# Nanobody substitutions against S-adenosylmethionine decarboxylase proenzyme

The target is S-adenosylmethionine decarboxylase proenzyme, the precursor of an enzyme of polyamine synthesis. The site is mostly helical, with a cluster of acidic side chains beside aliphatic and aromatic ones. All structures and binding outcomes here are computed, and none has been checked by experiment.

Target sequence: MTNALGRHVLLEFYGCPPETLTSTDYVEDVLVGAARVSNAHIVNHLFHQFLPYGVSGVVVIEESHYTIHTWPEHGYAAIDLFTCSDDVDVEVAIQYLKDHFKPSKIEKVEVDRGVNFKLEAV

Starting nanobody: QVQLQESGGGLVQAGGSLRLSCAASERLDDIFRMGWFRQGPGKEREFAAAIRLWVGKIYYADSVKGRFTISRDNDKNTVYLQMNSLKPDDTAVYYCAAKKVPTLPSPRSEEGYDYWGQGTQVTVSS

Numbering is sequential along each chain, and residues belong to the nanobody unless labelled as the target's. All three binding loops, CDR1, CDR2 and CDR3, meet the site. Each round modifies the reference, the best design so far, and is compared with it.

## Round 1: Asn30 and Phe54

This variant has asparagine in place of Asp30 (CDR1), which grazes target Arg36, and phenylalanine in place of Trp54 (CDR2), which covers target Val32, Gly33 and Arg36. It comes out behind in the prediction and is dropped. No reliable binding arrangement emerges, possibly because the smaller ring covers less helix or because a negative charge near the arginine is lost.

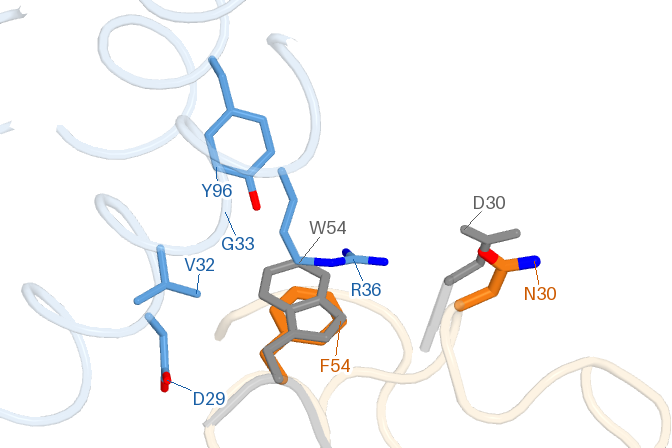
Phenylalanine in place of Trp54 and asparagine in place of Asp30 (old side chains gray, new orange), with target Val32, Gly33 and Arg36 (blue). Throughout, dashed lines are the polar contacts of just the one model drawn; some don't hold up in repeat predictions, and the text doesn't count them.

## Round 2: Trp30 and Thr55

Tryptophan in place of Asp30, beside target Arg36, accompanies threonine in place of Val55 (CDR2), which rests against target Glu28, Val32 and His45. The modelled interaction gets weaker, and the reference stands. The new contacts are uncertain. Threonine keeps valine's shape but may bury a hydroxyl, while tryptophan may crowd the edge.

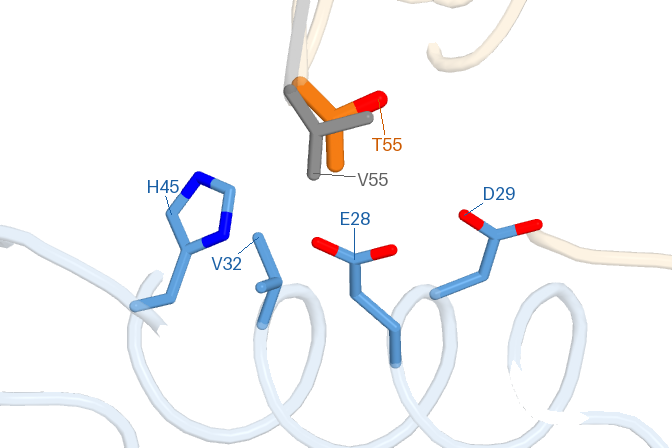
Threonine in place of Val55, with target Glu28, Val32 and His45.

## Round 3: Ile101, Val103 and Met104

CDR3 receives isoleucine in place of Val101, valine in place of Thr103 and methionine in place of Leu104. The first two originals brush target His100 and Tyr26, respectively; Leu104 lies against target Glu19, Thr20 and Tyr26. The combination is expected to hurt and is discarded. The complex is poorly defined, though flexible methionine may fit less snugly than leucine.

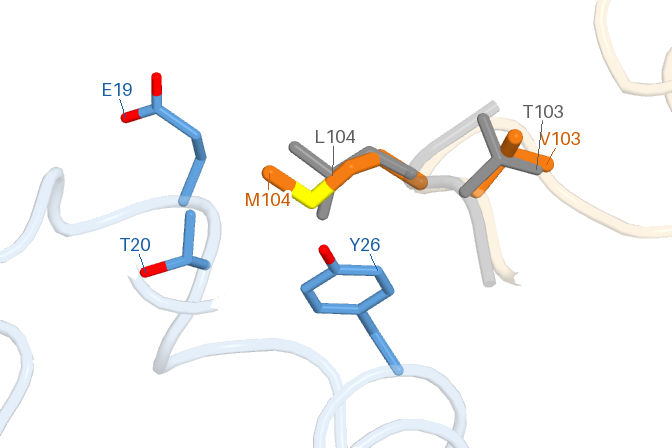
Methionine in place of Leu104 and valine in place of Thr103, with target Glu19, Thr20 and Tyr26.

## Round 4: Ile29, Leu32 and Gly102

CDR1 takes isoleucine in place of Asp29, whose backbone hydrogen-bonds to target Arg36, and leucine in place of Phe32, which contacts target Asp29. CDR3 takes glycine in place of Pro102, which nestles among target Tyr26, Asp29, Val30 and His100. The set is computed to be unfavorable and is not kept. Its placement is unreliable, plausibly because glycine removes proline's packing surface and rigidity.

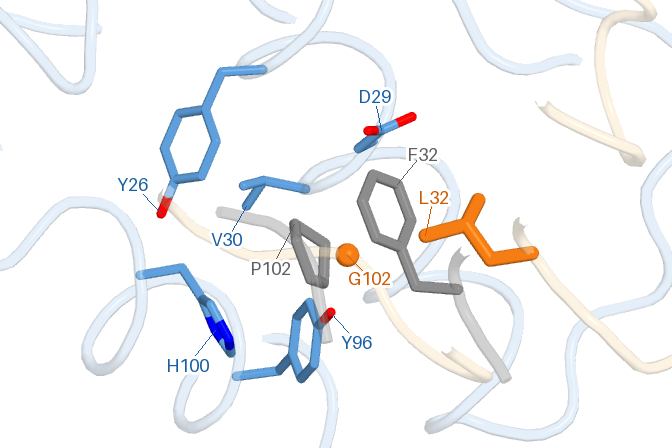
Glycine in place of Pro102 and leucine in place of Phe32, with target Tyr26, Asp29, Val30 and His100.

## Round 5: Ile101 and Ile103

Isoleucine goes in place of both Val101 and Thr103, which lightly touch target His100 and Tyr26, respectively. The pair falls behind in the prediction and is dropped. No dependable contacts emerge. Since Leu104 is retained, this suggests that added hydrophobic bulk flanking Pro102 can itself disturb the loop.

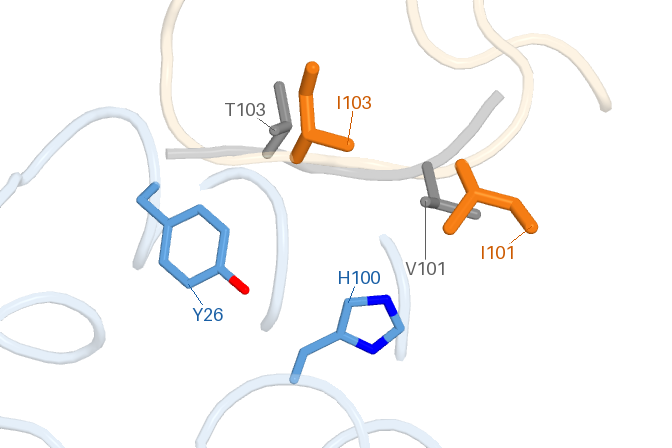
Isoleucine in place of Val101 and Thr103, with target Tyr26 and His100.

## Round 6: Ser55, His59 and Tyr102

The substitutions are serine in place of Val55, histidine in place of Tyr59 (CDR2) and tyrosine in place of Pro102. Tyr59 hydrogen-bonds to target Asp25, while the valine and proline pack around target Val32 and Tyr26. The modelled interaction weakens, so none is retained. The binding geometry is unresolved; tyrosine may be too large for proline's niche, and the shorter CDR2 residues may miss their partners.

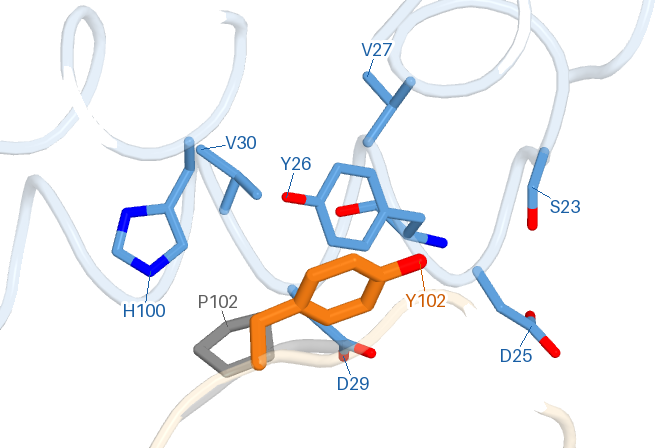
Tyrosine in place of Pro102, overlaid on the earlier design's pose, with target Tyr26, Asp29 and Val30.

## Round 7: Tyr52, Thr55 and Val104

Tyrosine goes in place of Arg52 (CDR2), which forms salt bridges with target Asp25, Glu28 and Asp29 and hydrogen-bonds to the backbone of target Asp25. Threonine in place of Val55 and valine in place of Leu104 alter residues lying against target His45 and Tyr26, respectively. The trio is expected to hurt and is set aside. The nanobody cannot be placed reliably, perhaps because neutral tyrosine cannot balance three clustered carboxylates.

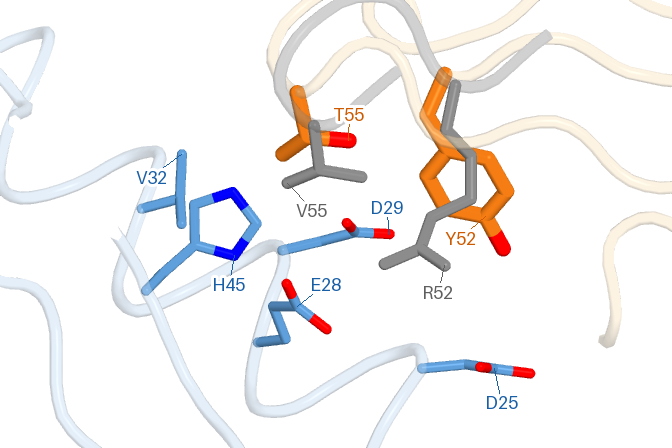
Threonine in place of Val55 and tyrosine in place of Arg52, with target Asp25, Glu28, Asp29 and His45.

## Round 8: Tyr52 and Pro59

Tyrosine in place of Arg52 and proline in place of Tyr59 change two partners of target Asp25. In the prediction the variant comes out behind, and the reference holds. Its interface is uncertain, but proline cannot donate tyrosine's hydrogen bond and may distort the backbone, compounding the lost charge.

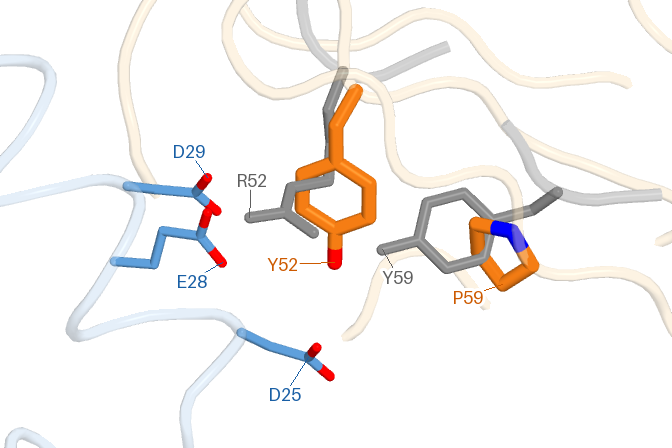
Tyrosine in place of Arg52 and proline in place of Tyr59, with target Asp25, Glu28 and Asp29.

## Round 9: Tyr54, His101 and Ile102

This round puts tyrosine in place of Trp54, histidine in place of Val101 and isoleucine in place of Pro102. The tryptophan lies over target Gly33, and the other two adjoin target His100. The result is computed to be unfavorable and is discarded. Without a trustworthy arrangement, poorer shape matching at positions 54 and 102 is only a plausible explanation.

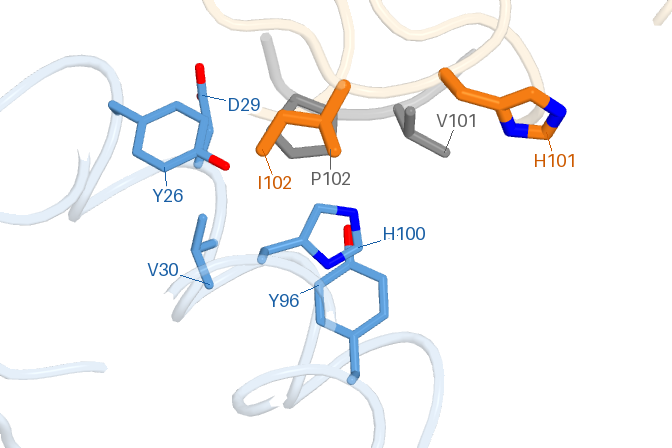
Isoleucine in place of Pro102 and histidine in place of Val101, with target Tyr26, Val30 and His100.

## Round 10: Phe29, Tyr52 and Arg54

Phenylalanine in place of Asp29 and arginine in place of Trp54 alter two partners of target Arg36, alongside tyrosine in place of Arg52 at the acidic cluster. The modelled interaction gets weaker, and the set is dropped. No clear interface emerges; Arg54 may repel target Arg36 while failing to replace the lost salt bridges.

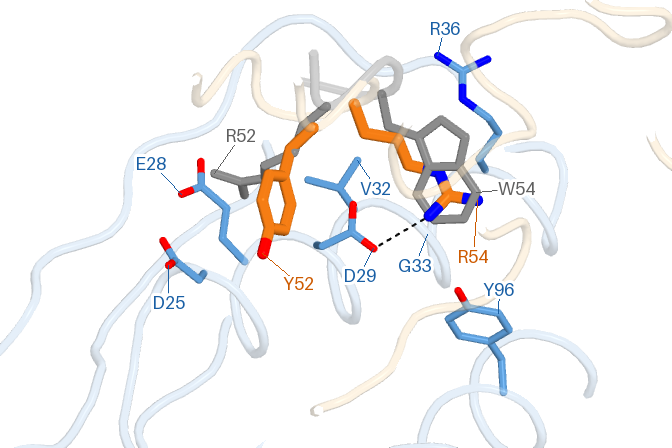
Arginine in place of Trp54 and tyrosine in place of Arg52, with target Asp25, Glu28, Asp29 and Arg36.

## Round 11: Asp32, Tyr52 and Gln104

Aspartate in place of Phe32 and tyrosine in place of Arg52 change neighbors of target Asp29, while glutamine in place of Leu104 changes one of target Tyr26. Together they are expected to hurt and are not kept. The geometry is doubtful, but adding an acid near the acidic cluster while removing its countercharge probably causes repulsion.

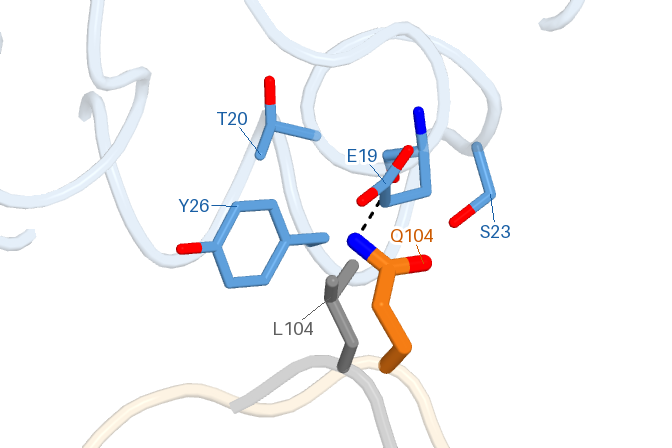
Glutamine in place of Leu104, with target Glu19, Thr20 and Tyr26.

## Round 12: Glu108 and Asp109

CDR3 takes glutamate in place of Arg108 and aspartate in place of Ser109, neither of which consistently touches the target. The variant comes out ahead in the prediction and becomes the reference. The new residues also lack persistent contacts, so the interface does not explain the gain. An effect on loop conformation is possible.

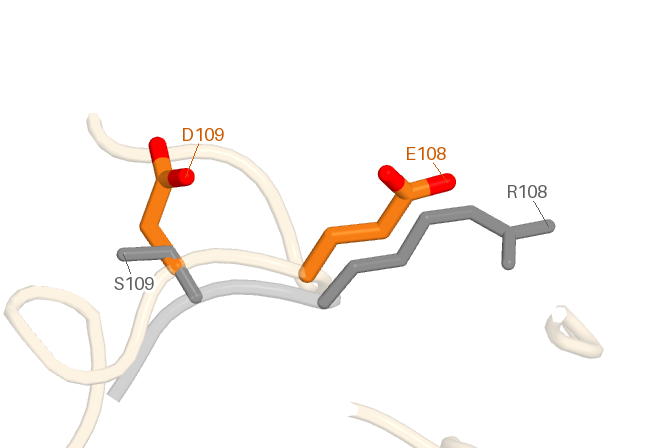
Glutamate in place of Arg108 and aspartate in place of Ser109, with no target residue close enough to draw.

## Round 13: Tyr29, Asp59 and His102

The variant carries tyrosine in place of Asp29, aspartate in place of Tyr59 and histidine in place of Pro102. The first two originals hydrogen-bond to target Arg36 and Asp25, respectively, and the proline now rests on target Tyr26 and Asp29. The modelled interaction gets much weaker, leaving the reference unchanged. Contacts cannot be assigned, but Asp59 may repel target Asp25, and histidine may fit proline's niche poorly.

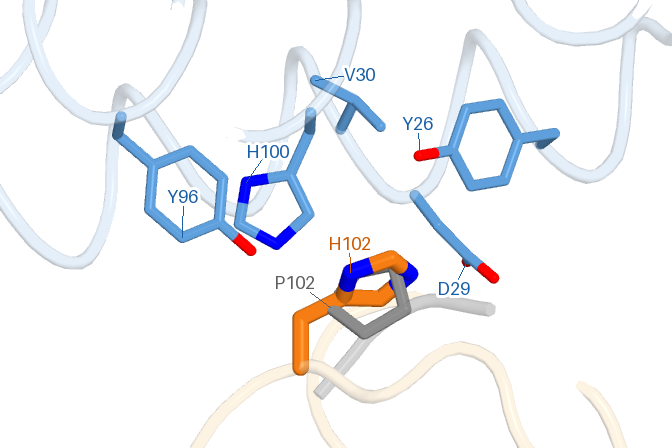
Histidine in place of Pro102, with target Tyr26, Asp29 and Val30.

## Round 14: Gly29, His32 and Ala101

Glycine goes in place of Asp29, whose backbone bonds to target Arg36, histidine in place of Phe32, against target Asp29, and alanine in place of Val101, which skims target His100. The set is computed to be favorable and is carried forward.

Gly29 keeps the backbone bond, which needs no side chain, and Ala101 keeps the light contact. His32 both packs against and hydrogen-bonds to target Asp29, while Trp54 loses its contact with target Val32. The new bond or the reduced bulk may contribute, but no substitution is isolated.

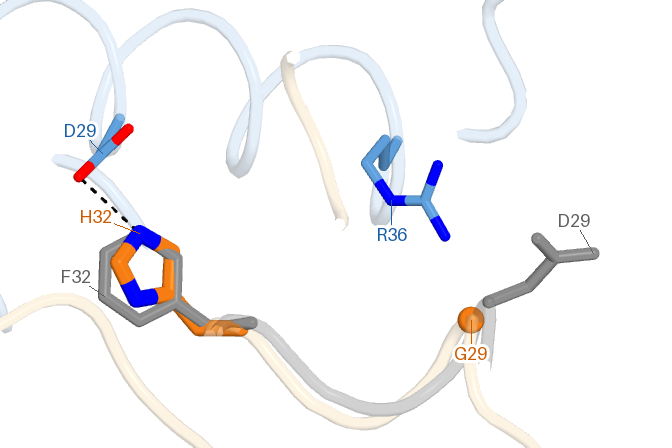
Histidine in place of Phe32 and glycine in place of Asp29, with target Asp29 and Arg36.

## Round 15: Asp29, Val32 and Ala112

Aspartate returns in place of Gly29, the backbone partner of target Arg36. Valine goes in place of His32, which bonds to target Asp29, and alanine in place of Gly112 (CDR3), which has no stable target contact. This design comes out far ahead in the prediction and becomes the reference.

The backbone bond persists, but Val32 only grazes target Asp29, so histidine's hydrogen bond appears dispensable. Trp54 regains target Val32, and Pro102 gains packing against target Tyr96. A smaller residue at 32 or a stiffer backbone at 112 might let the loops settle better, though the three effects cannot be separated.

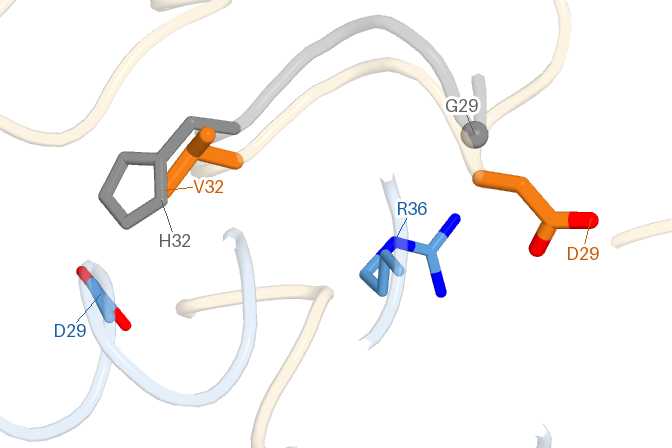
Valine in place of His32 and aspartate in place of Gly29, with target Asp29 and Arg36.

## Round 16: Asn30, Ser57 and Thr58

Asparagine in place of Asp30, at the fringe of target Arg36, joins serine in place of Lys57 and threonine in place of Ile58 in CDR2. Lys57 forms a salt bridge with target Asp25; Ile58 has no lasting target contact. The prediction is essentially unchanged, and the reference stays. Asn30 still grazes the arginine, while Ser57 and Thr58 have no steady partner. The bridge seems expendable, perhaps because Arg52 and Tyr59 already engage that acid.

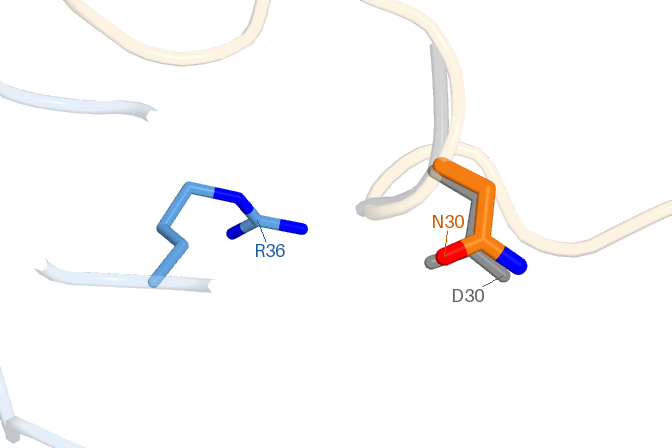
Asparagine in place of Asp30, with target Arg36.

## Round 17: Asn30 and Thr58

Asparagine in place of Asp30, near target Arg36, and threonine in place of the noncontacting Ile58 now appear with Lys57 intact. The variant draws level in the prediction and is not adopted. Asn30 loses its light contact, and Asp29 gains a salt bridge with target Arg36. The similar outcome with and without Lys57 suggests that the lysine adds little.

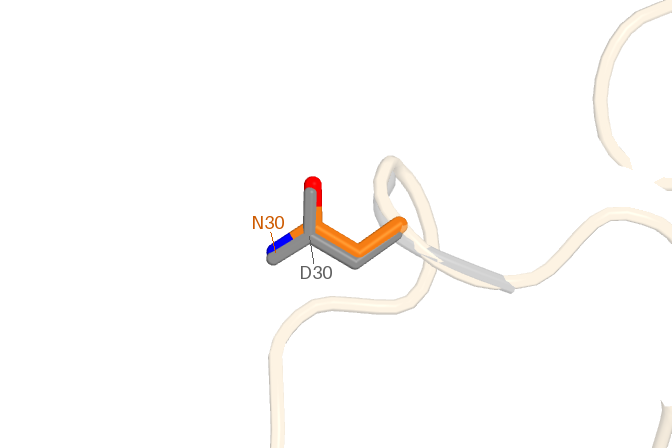
Asparagine in place of Asp30, with no target residue near enough to show.

## Round 18: Asn30, Thr58 and Leu100

Leucine in place of Lys100 (CDR3) accompanies asparagine in place of Asp30 and threonine in place of Ile58. Of the originals, only Asp30 has even a light contact, with target Arg36. The modelled interaction stays about the same, and the reference is retained. Asn30 keeps that contact, Thr58 and Leu100 gain none, and Trp54 adds packing against target Asp29. These positions probably tolerate the substitutions because they are peripheral.

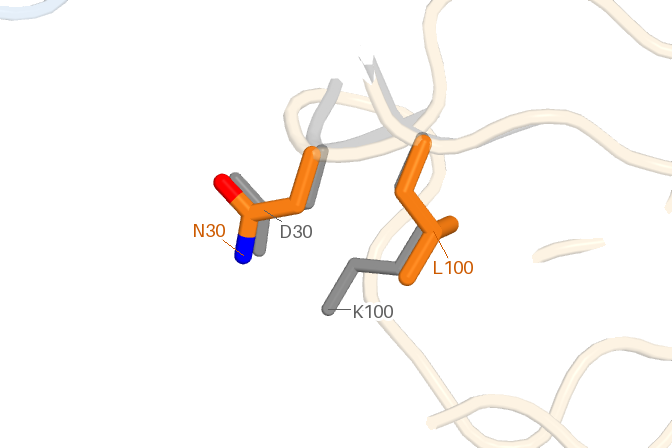
Asparagine in place of Asp30 and leucine in place of Lys100, with no target residue in drawing range.

## The resulting design

The best design is that of round 15, which comes out far ahead of the start in the prediction and has a confidently modelled interface. It carries valine in place of Phe32, alanine in place of Val101, glutamate in place of Arg108, aspartate in place of Ser109 and alanine in place of Gly112.

Final nanobody: QVQLQESGGGLVQAGGSLRLSCAASERLDDIVRMGWFRQGPGKEREFAAAIRLWVGKIYYADSVKGRFTISRDNDKNTVYLQMNSLKPDDTAVYYCAAKKAPTLPSPEDEEAYDYWGQGTQVTVSS

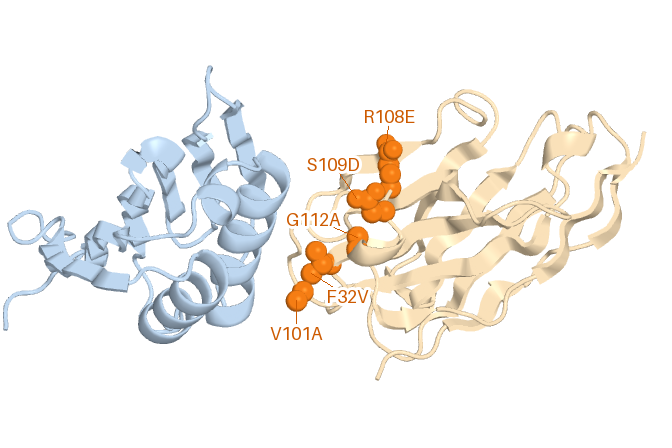
The whole final complex, with the target pale blue, the nanobody pale orange and side chains that differ from the start as orange spheres.

## What the predictions favor

The predictions favor a positive charge at the target's acidic cluster, flanked by close packing. Arg52 bridges target Asp25, Glu28 and Asp29, supported by a hydrogen bond from Tyr59. Trp54 spreads a broad ring over target Val32, Gly33 and Arg36, and nonpolar Val55 meets target Glu28 and His45. Compact, rigid Pro102 sits among target Tyr26, Asp29, Val30, Tyr96 and His100, while Leu104 covers target Glu19 and Tyr26. Position 29 bonds through its backbone, and Lys57 appears optional.

The computed gains leave that core intact and come with smaller side chains at 32 and 101, acids at 108 and 109, and alanine at 112. Because substitutions always come in groups, individual preferences remain inferences. The predictions argue against removing the charge of Arg52, placing acids at 32 or 59, making position 55 polar, enlarging the residues flanking Pro102, or replacing Trp54, Pro102 or Leu104.